# Mutating a minibinder against an Lrp/AsnC family regulator

The target is an Lrp/AsnC family transcriptional regulator from Actinomyces.

Target sequence: MATREHAPDPDPIDTRIVRTMMADGRATLSVLAAATGLSVSAVQARLQRLEKRGVITGYRATVDWEAIDLPVSAFVAVILQDYSHQEQLPELLRNVDGVVSCYSIAGAPSYLLRVRTASLSALEDLINTIHRVAPVSTETTMVLRAYFEDEPPVAGD

Starting binder: MKPAIPFVRDGKLFLEIEGEEYLILKIRFDPENTDPSMFIVTLQDKDGKKKLFEYYSDKTGRPL

Folding the sequences together gives this model.
């Protein structure tokens, strides 16, 4: 007996649509139809349902960060001195220029941020802005090279 | 205090100090620090050796 939540098994057709869209967000309905063996109208209906249900949450371009003058990448570990600010902090951090991801993590740091900035001066400003928002300490670890990011998981088929 | 001039190359942050290039690996801002311009940076020299450096936003600093 499975002891997990009562969720239905994933539909193989929906899974193939999602994986195709993860690999190419500009995949056409014709491409999806060919990949699934469905008609264009059937694929369109499935895709619309996946979007409405929030299985597909959005579409955005991936970018060469250096080409848009944001070549500096780092992770900022945030350690709260006082947990009274914990609930508010993610929304405050969303508004800090250069913070592109915010994770609540297990361990001594309460949050781990991914940041992208143009320069050391911009990174200094970002760190100082975080410290003004809440009584925290920070430790920033520079990303020396990103080999790949957010790739879709490798499918067995 | 020595000039410590930051620059970016290949997506990495460096400091140039007295004609030598150092890679910035980490930046720490301690909870007791009340000077928003002061940071403790971990630098790596060309031989891979690490050292701590007290860096200031006016582009100066000193080894720790």
């Amino acid at each position: 007996m499975a002891t997990r939540e009562h969720a239905p098994d994933p539909d193989p057709i929906d899974t193939r649509i999602v994986r195709t869209m993860m690999a190419d967000g500009r995949a056409t309905l014709s491409v999806l139809a060919a990949a699934t063996g469905l008609s264009v109208s059937a694929v369109q209906a499935r895709l619309q349902r996946l979007e409405k249900r929030g299985v597909i949450t959005g579409y955005r371009a991936t970018v060469d960060w250096e080409a848009i003058d944001l070549p500096v990448s780092a992770f900022v570990a945030v350690i709260l001195q006082d947990y009274s600010h914990q609930e508010q902090l993610p929304e405050l951090l969303r508004n800090v220029d250069g913070v592109v991801s915010c994770y609540s993590i297990a361990g001594a740091p309460s949050y781990l941020l991914r940041v992208r900035t143009a320069s050391l001066s911009a990174l200094e400003d970002l760190i100082n802005t975080i410290h003004r928002v809440a009584p925290v300490s920070t430790e920033t670890t520079m990303v020396l090279r990103a080999y790949f990011e957010d790739e879709p998981p490798v499918a067995g088929d | 205090m020595k000039p410590a001039i930051p620059f970016v190359r290949d997506g990495k942050l460096f400091l140039e100090i007295e004609g030598e290039e150092y890679l910035i690996l980490k930046i720490r801002f301690d909870p007791e620090n009340t000077d928003p311009s002061m940071f403790i940076v971990t630098l790596q020299d060309k031989d891979g050796k690490k050292k701590l450096f007290e860096y200031y936003s006016d582009k100066t600093g000193r080894p720790l």

All structures and outcomes described here are computed predictions, not experimental measurements.

## Step 1: Ser57→Leu

Engineered into the starting binder, Ser57→Leu is predicted to loosen binding greatly. Ser57, in a binder loop, hydrogen-bonds to target Glu124. Leucine has no hydroxyl and would bring a larger, oily group toward that carboxylate. This is a plausible cause, although the variant cannot be placed reliably on the target.

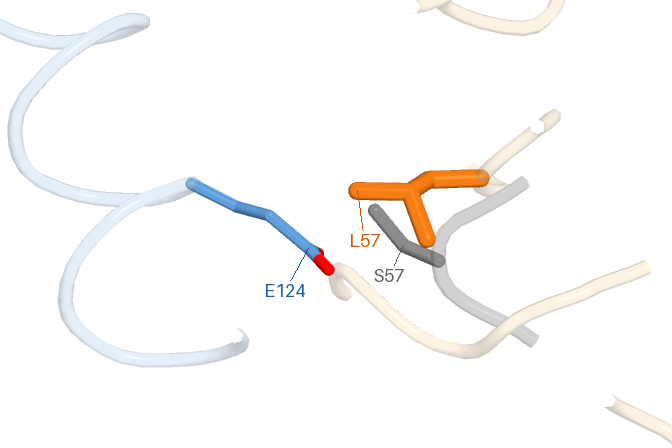
Ser57→Leu laid onto the earlier pose beside target Glu124, with the old side chain gray, the new one orange and the target residue blue. Each close-up shows one of several predicted models, with close polar atoms joined by dashes; the text follows the consensus of the predictions, so the two can differ.

## Step 2: Ile27→Tyr

For predicted binding, Ile27→Tyr is very harmful. On the binder's third strand, Ile27 rests against target Leu123 and pairs its backbone with target Thr140. No dependable binding geometry emerges with tyrosine, perhaps because its ring is too large for this hydrophobic space.

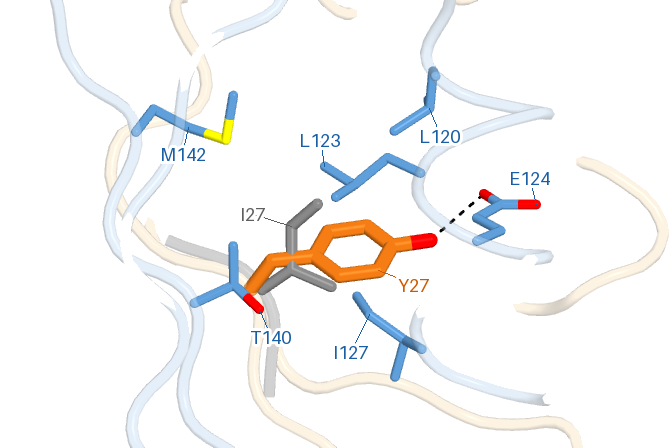
Ile27→Tyr among target Leu120, Leu123, Glu124, Ile127, Thr140 and Met142.

## Step 3: Val8→Glu

The binder with Val8→Glu is expected to bind less avidly than the starting design, which remains the best so far. Val8, on the first strand, touches target Pro71 and Val72, whereas glutamate keeps only Pro71. Despite some new contacts elsewhere, binder Lys26 loses its salt bridge to target Glu139 and binder Ile27 leaves target Leu123, so the cost may lie in a wider shift.

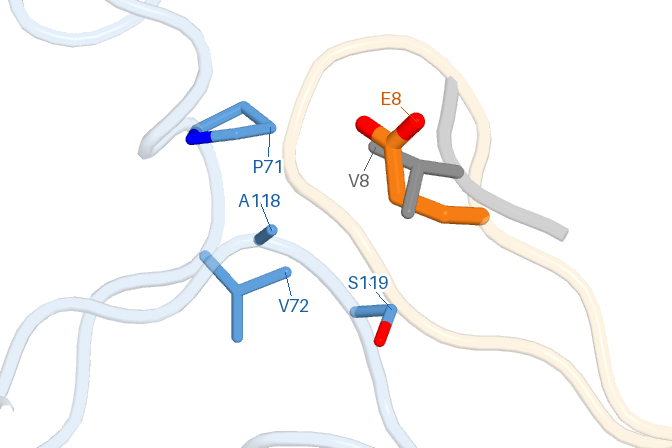
Val8→Glu near target Pro71, Val72, Ala118 and Ser119.

## Step 4: Phe29→Asn

Introduced into the starting design, Phe29→Asn roughly preserves modelled binding and is not kept. Phe29, on the third strand, lies against target Ile127 and His131 and makes a backbone hydrogen bond with target Thr138. The small, polar asparagine retains only His131, which suggests that an aromatic ring is dispensable here.

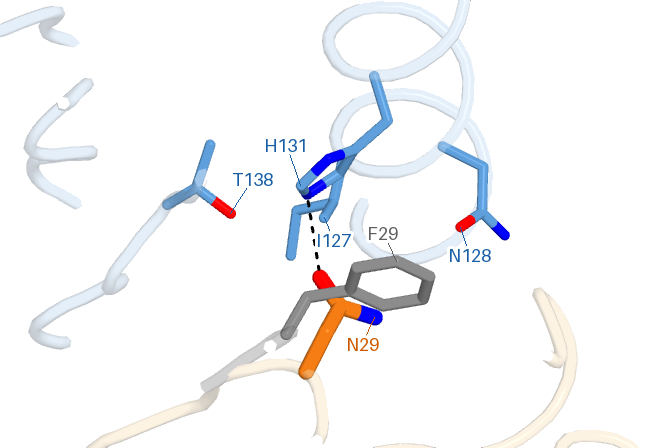
Phe29→Asn with target Ile127, Asn128, His131 and Thr138.

## Step 5: Phe29→Lys

For computed binding, Phe29→Lys is beneficial, and it is carried forward. Lysine keeps the contacts of phenylalanine and adds a hydrogen bond to target His131 involving the backbone. Next door, binder Asp30 gains a hydrogen bond to target Ser137. Lysine's flexible hydrocarbon stem may supply the packing that asparagine lacks while letting the neighboring loop settle.

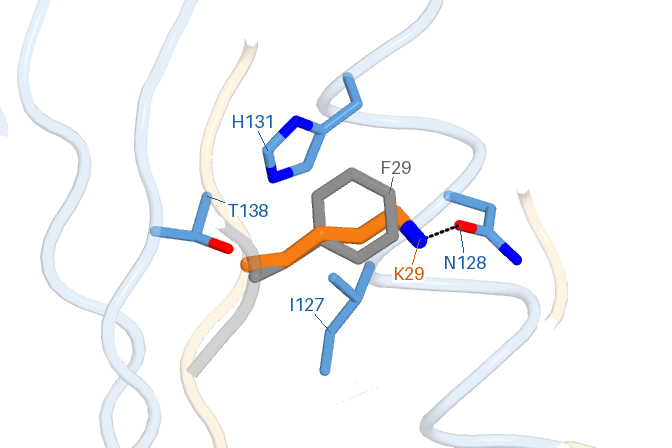
Phe29→Lys with target Ile127, Asn128, His131 and Thr138.

## Step 6: Ile24→Phe

With Ile24→Phe, the binder is predicted to bind far less avidly than the best design so far. Ile24, on the third strand, contacts target Leu120, and phenylalanine also reaches target Met142. Other contacts appear too, but binder Leu13 and Ile27 part from target Val72 and Leu123, respectively. The ring may win its place by displacing its neighbors.

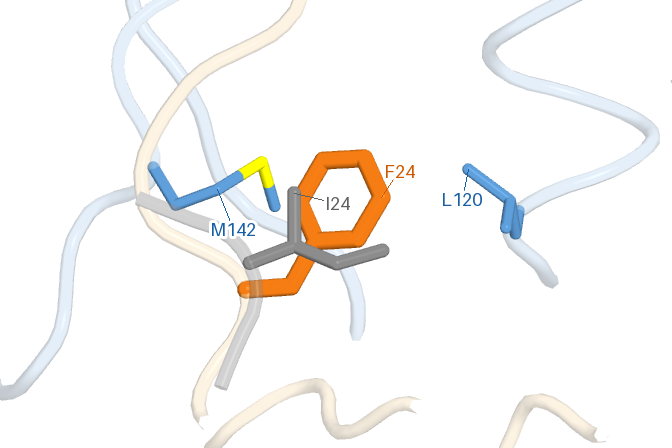
Ile24→Phe beside target Leu120 and Met142.

## Step 7: Ile24→Val

Built into the best design so far, Ile24→Val leaves predicted binding about the same and is not adopted. The shorter valine gives up target Leu120 and only grazes target Met142 and Leu144. Binder Leu13 again loses target Val72, so that loss alone is unlikely to explain the phenylalanine result. Too little bulk seems easier to accommodate here than too much.

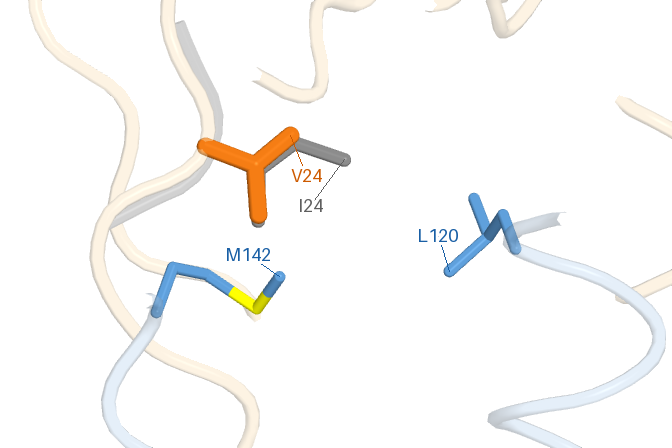
Ile24→Val beside target Leu120 and Met142.

## Step 8: Leu25→Phe

For modelled binding, Leu25→Phe is harmful, so leucine stays. Both residues pair the third strand's backbone with target Met142 and lean on target Leu144, and binder Val8 even gains contact with target Val72. The contacts do not explain the decline.

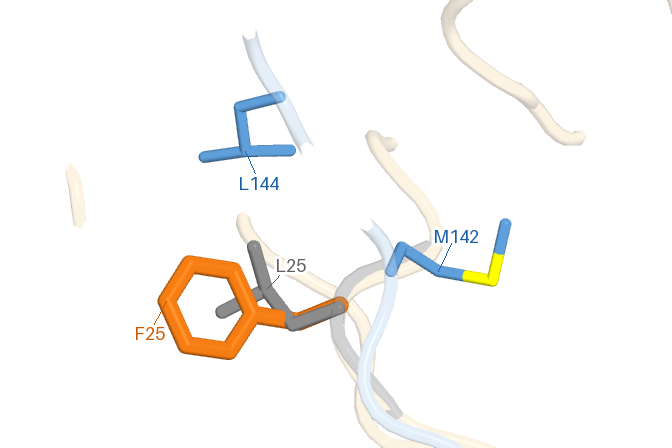
Leu25→Phe with target Met142 and Leu144.

## Step 9: Asp30→His

The binder with Asp30→His is expected to bind about as avidly as the best design so far, which stands. The loop's hydrogen bond to target Ser137 gives way to glancing contact with target His131, Val136 and Ser137. New packing, of binder Val8 against target Val72 and binder Arg28 against target Glu139, may compensate.

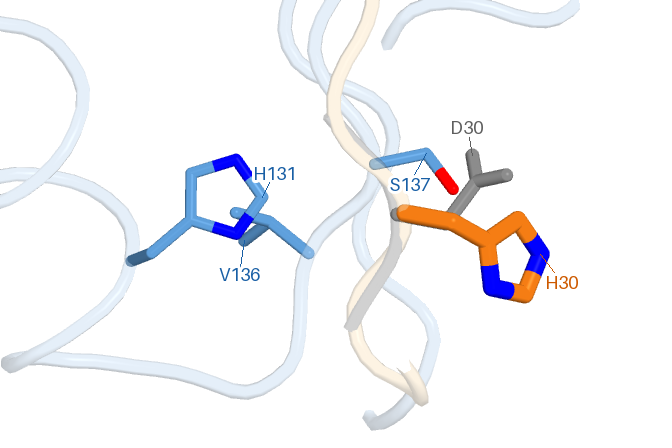
Asp30→His near target His131, Val136 and Ser137.

## Step 10: Lys26→Glu

Placed in the best design so far, Lys26→Glu roughly preserves computed binding and is not retained. Lys26, on the third strand, forms a salt bridge with target Glu139 and touches target Thr141. Glutamate loses the bridge and merely brushes target Thr140, Thr141 and Met142. The bridge apparently adds little, as is common when water competes for the charges.

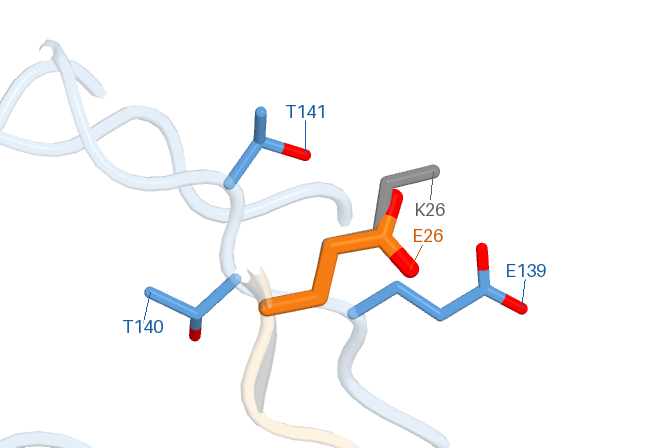
Lys26→Glu with target Glu139, Thr140 and Thr141.

## Step 11: Ser57→Pro

For predicted binding, Ser57→Pro is detrimental, and serine remains. Proline cannot donate a hydrogen bond to target Glu124 and hardly reaches it. Binder Pro36 also loses its backbone hydrogen bond to target Asn128. Together with the leucine result, this suggests that the loop benefits from a small hydrogen-bond donor.

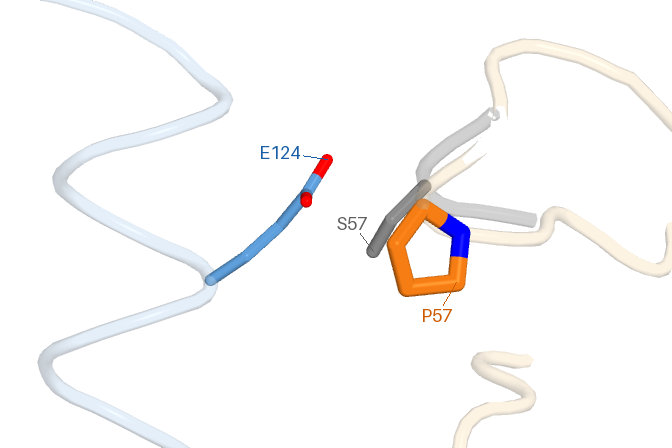
Ser57→Pro beside target Glu124.

## Step 12: Val8→Glu

With Val8→Glu, now alongside Lys29, the binder is predicted to bind more avidly than the best design so far, and the mutation is carried forward. Both valine and glutamate touch target Pro71. Binder Glu8 and Asp10 now sit near target Glu66, but like charges ordinarily repel, so the contacts do not account for the gain.

The same mutation hurts in step 3, and the parent sequences differ only by Phe29→Lys. A mutation's predicted effect can therefore reverse with its background.

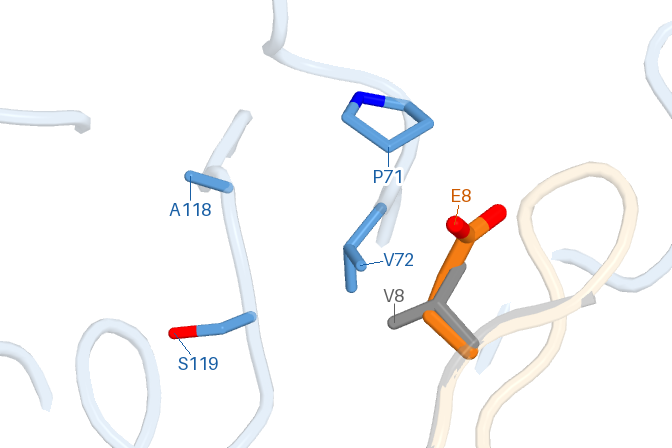
Val8→Glu near target Pro71, Val72, Ala118 and Ser119.

## Step 13: Ser37→Thr

Engineered into the best design so far, Ser37→Thr leaves modelled binding essentially unchanged and is not kept. Neither residue makes lasting contact with the target from this loop, so the added methyl group probably has little to act on.

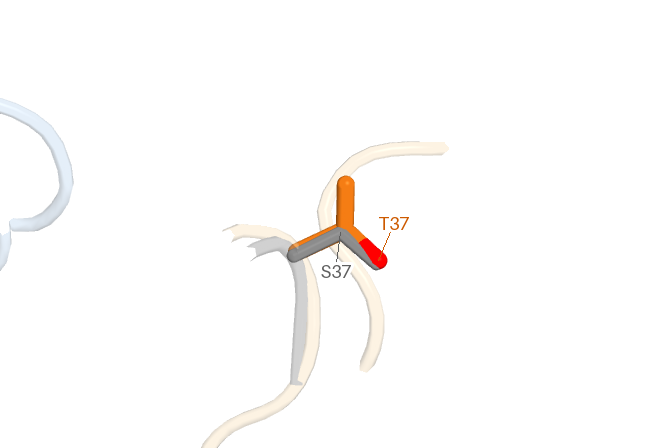
Ser37→Thr, with no target residue close enough to draw.

## Step 14: Leu23→Phe

For computed binding, Leu23→Phe is harmful, and leucine is retained. Leu23, on the third strand, nestles against target Leu144, whereas phenylalanine finds no stable partner. Binder Lys29 regains its backbone hydrogen bond to target His131, and binder Glu8 moves away from target Glu66, but these changes seem not to repay the lost hydrophobic packing.

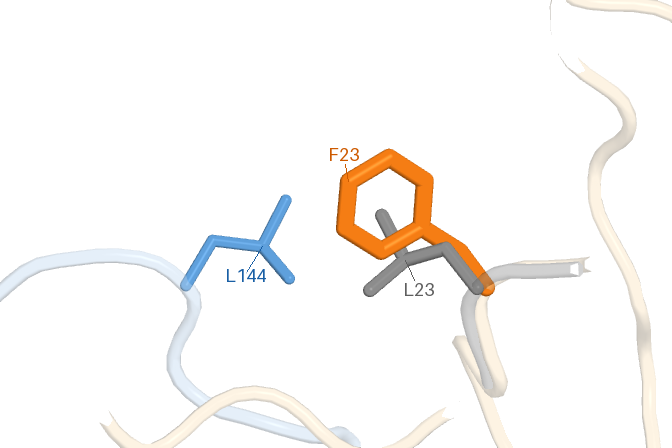
Leu23→Phe beside target Leu144.

## Step 15: Ile24→Leu

The binder with Ile24→Leu is expected to bind about as avidly as the best design so far, so isoleucine stays. Leucine has the same volume and maintains the contact with target Leu120. Read with valine and phenylalanine, this suggests that the site accepts various aliphatic shapes but not a bulky ring.

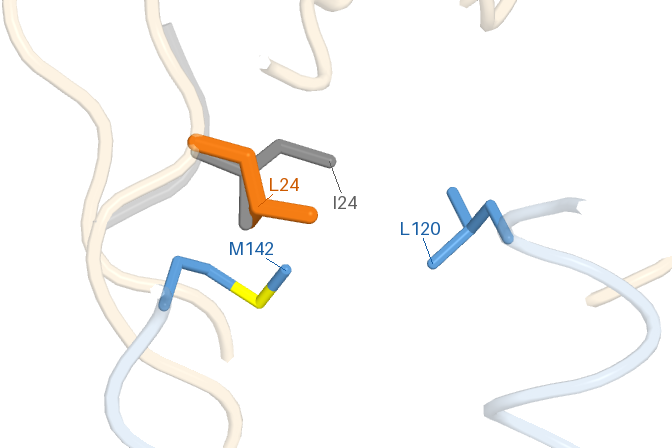
Ile24→Leu beside target Leu120 and Met142.

## Step 16: Lys51→Tyr

Added to the best design so far, Lys51→Tyr roughly preserves predicted binding and is not adopted. Neither side chain, on the fifth strand, consistently meets the target. Binder Lys29 and Glu8 shift just as in step 14, which supports blaming that step's decline on the lost contact with target Leu144.

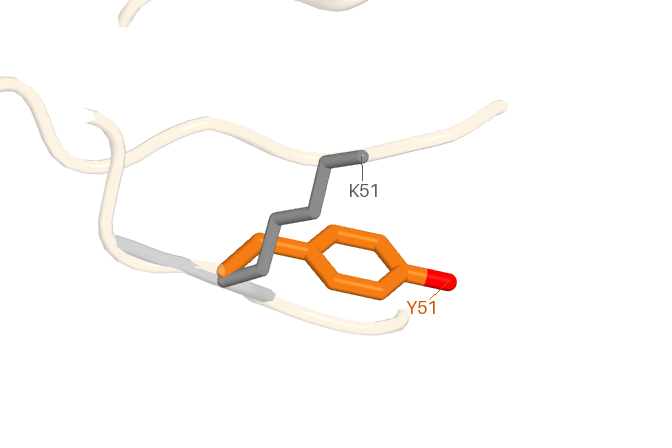
Lys51→Tyr, with no target residue close enough to draw.

## Step 17: Pro31→Gln

For modelled binding, Pro31→Gln is beneficial, and it is carried forward. In the loop after the third strand, Pro31 touches target Gln81, Val136 and Ser137. Glutamine lies against target Pro135 and Val136 and gains a backbone hydrogen bond to target Ser137. Replacing proline frees the backbone and restores an amide hydrogen, either of which may allow the new bond.

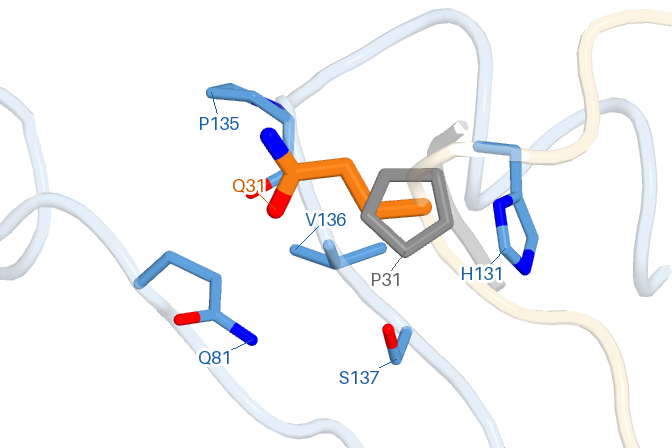
Pro31→Gln among target Gln81, His131, Pro135, Val136 and Ser137.

## Step 18: Lys29→Tyr

With Lys29→Tyr, the binder is predicted to bind far less avidly than the best design so far, and lysine stays. Tyrosine keeps the contacts with target Ile127, His131 and Thr138 and adds a hydrogen bond to target Asn128, but binder Ile27 loses its hold on target Ile127. A rigid ring may disturb nearby packing, which would also fit lysine's advantage over phenylalanine, though the contacts hardly explain so large a drop.

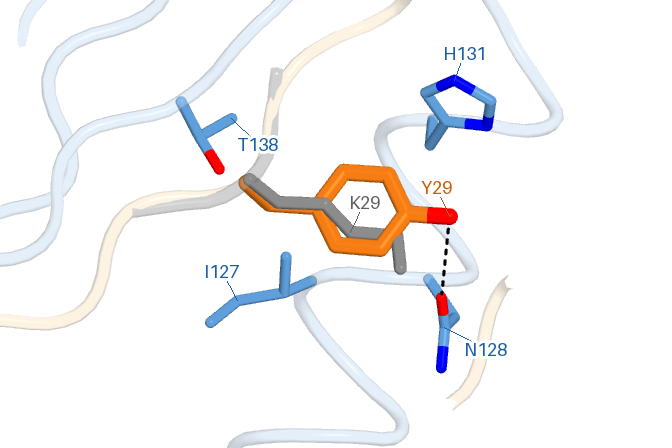
Lys29→Tyr with target Ile127, Asn128, His131 and Thr138.

## The final design

The best design overall carries Val8→Glu, Phe29→Lys and Pro31→Gln. Its predicted binding is far better than that of the starting binder, and its interface is modelled with confidence.

Final binder: MKPAIPFERDGKLFLEIEGEEYLILKIRKDQENTDPSMFIVTLQDKDGKKKLFEYYSDKTGRPL

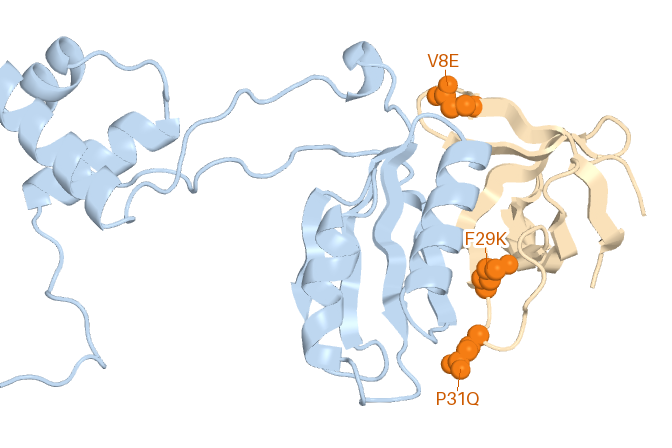
The whole final complex, with the target pale blue, the binder pale orange and the side chains of binder Glu8, Lys29 and Gln31 as orange spheres.

## What this target wants from a binder

The predictions favor a binder strand that pairs with the target's own, through backbone hydrogen bonds from binder positions 25, 27 and 29 to target Met142, Thr140 and Thr138. They favor aliphatic side chains along it: leucines at 23 and 25 against target Leu144, isoleucine or a similar residue at 24 near target Leu120, and isoleucine at 27 against target Leu123 and Ile127. Binder Pro6, Lys12, Leu13, Phe39 and Tyr55 add packing, but their preferences are untested.

Among polar binder residues, the predictions favor lysine at 29, glutamine at 31 near target Ser137, and serine at 57 facing target Glu124. Glutamate at 8 helps with Lys29 but hurts with Phe29, while binder positions 26, 30, 37 and 51 tolerate the mutations tried. The changes to avoid, by these predictions, are aromatic rings at binder positions 23, 24, 25, 27 and 29, and loss of the hydrogen-bond donor at 57.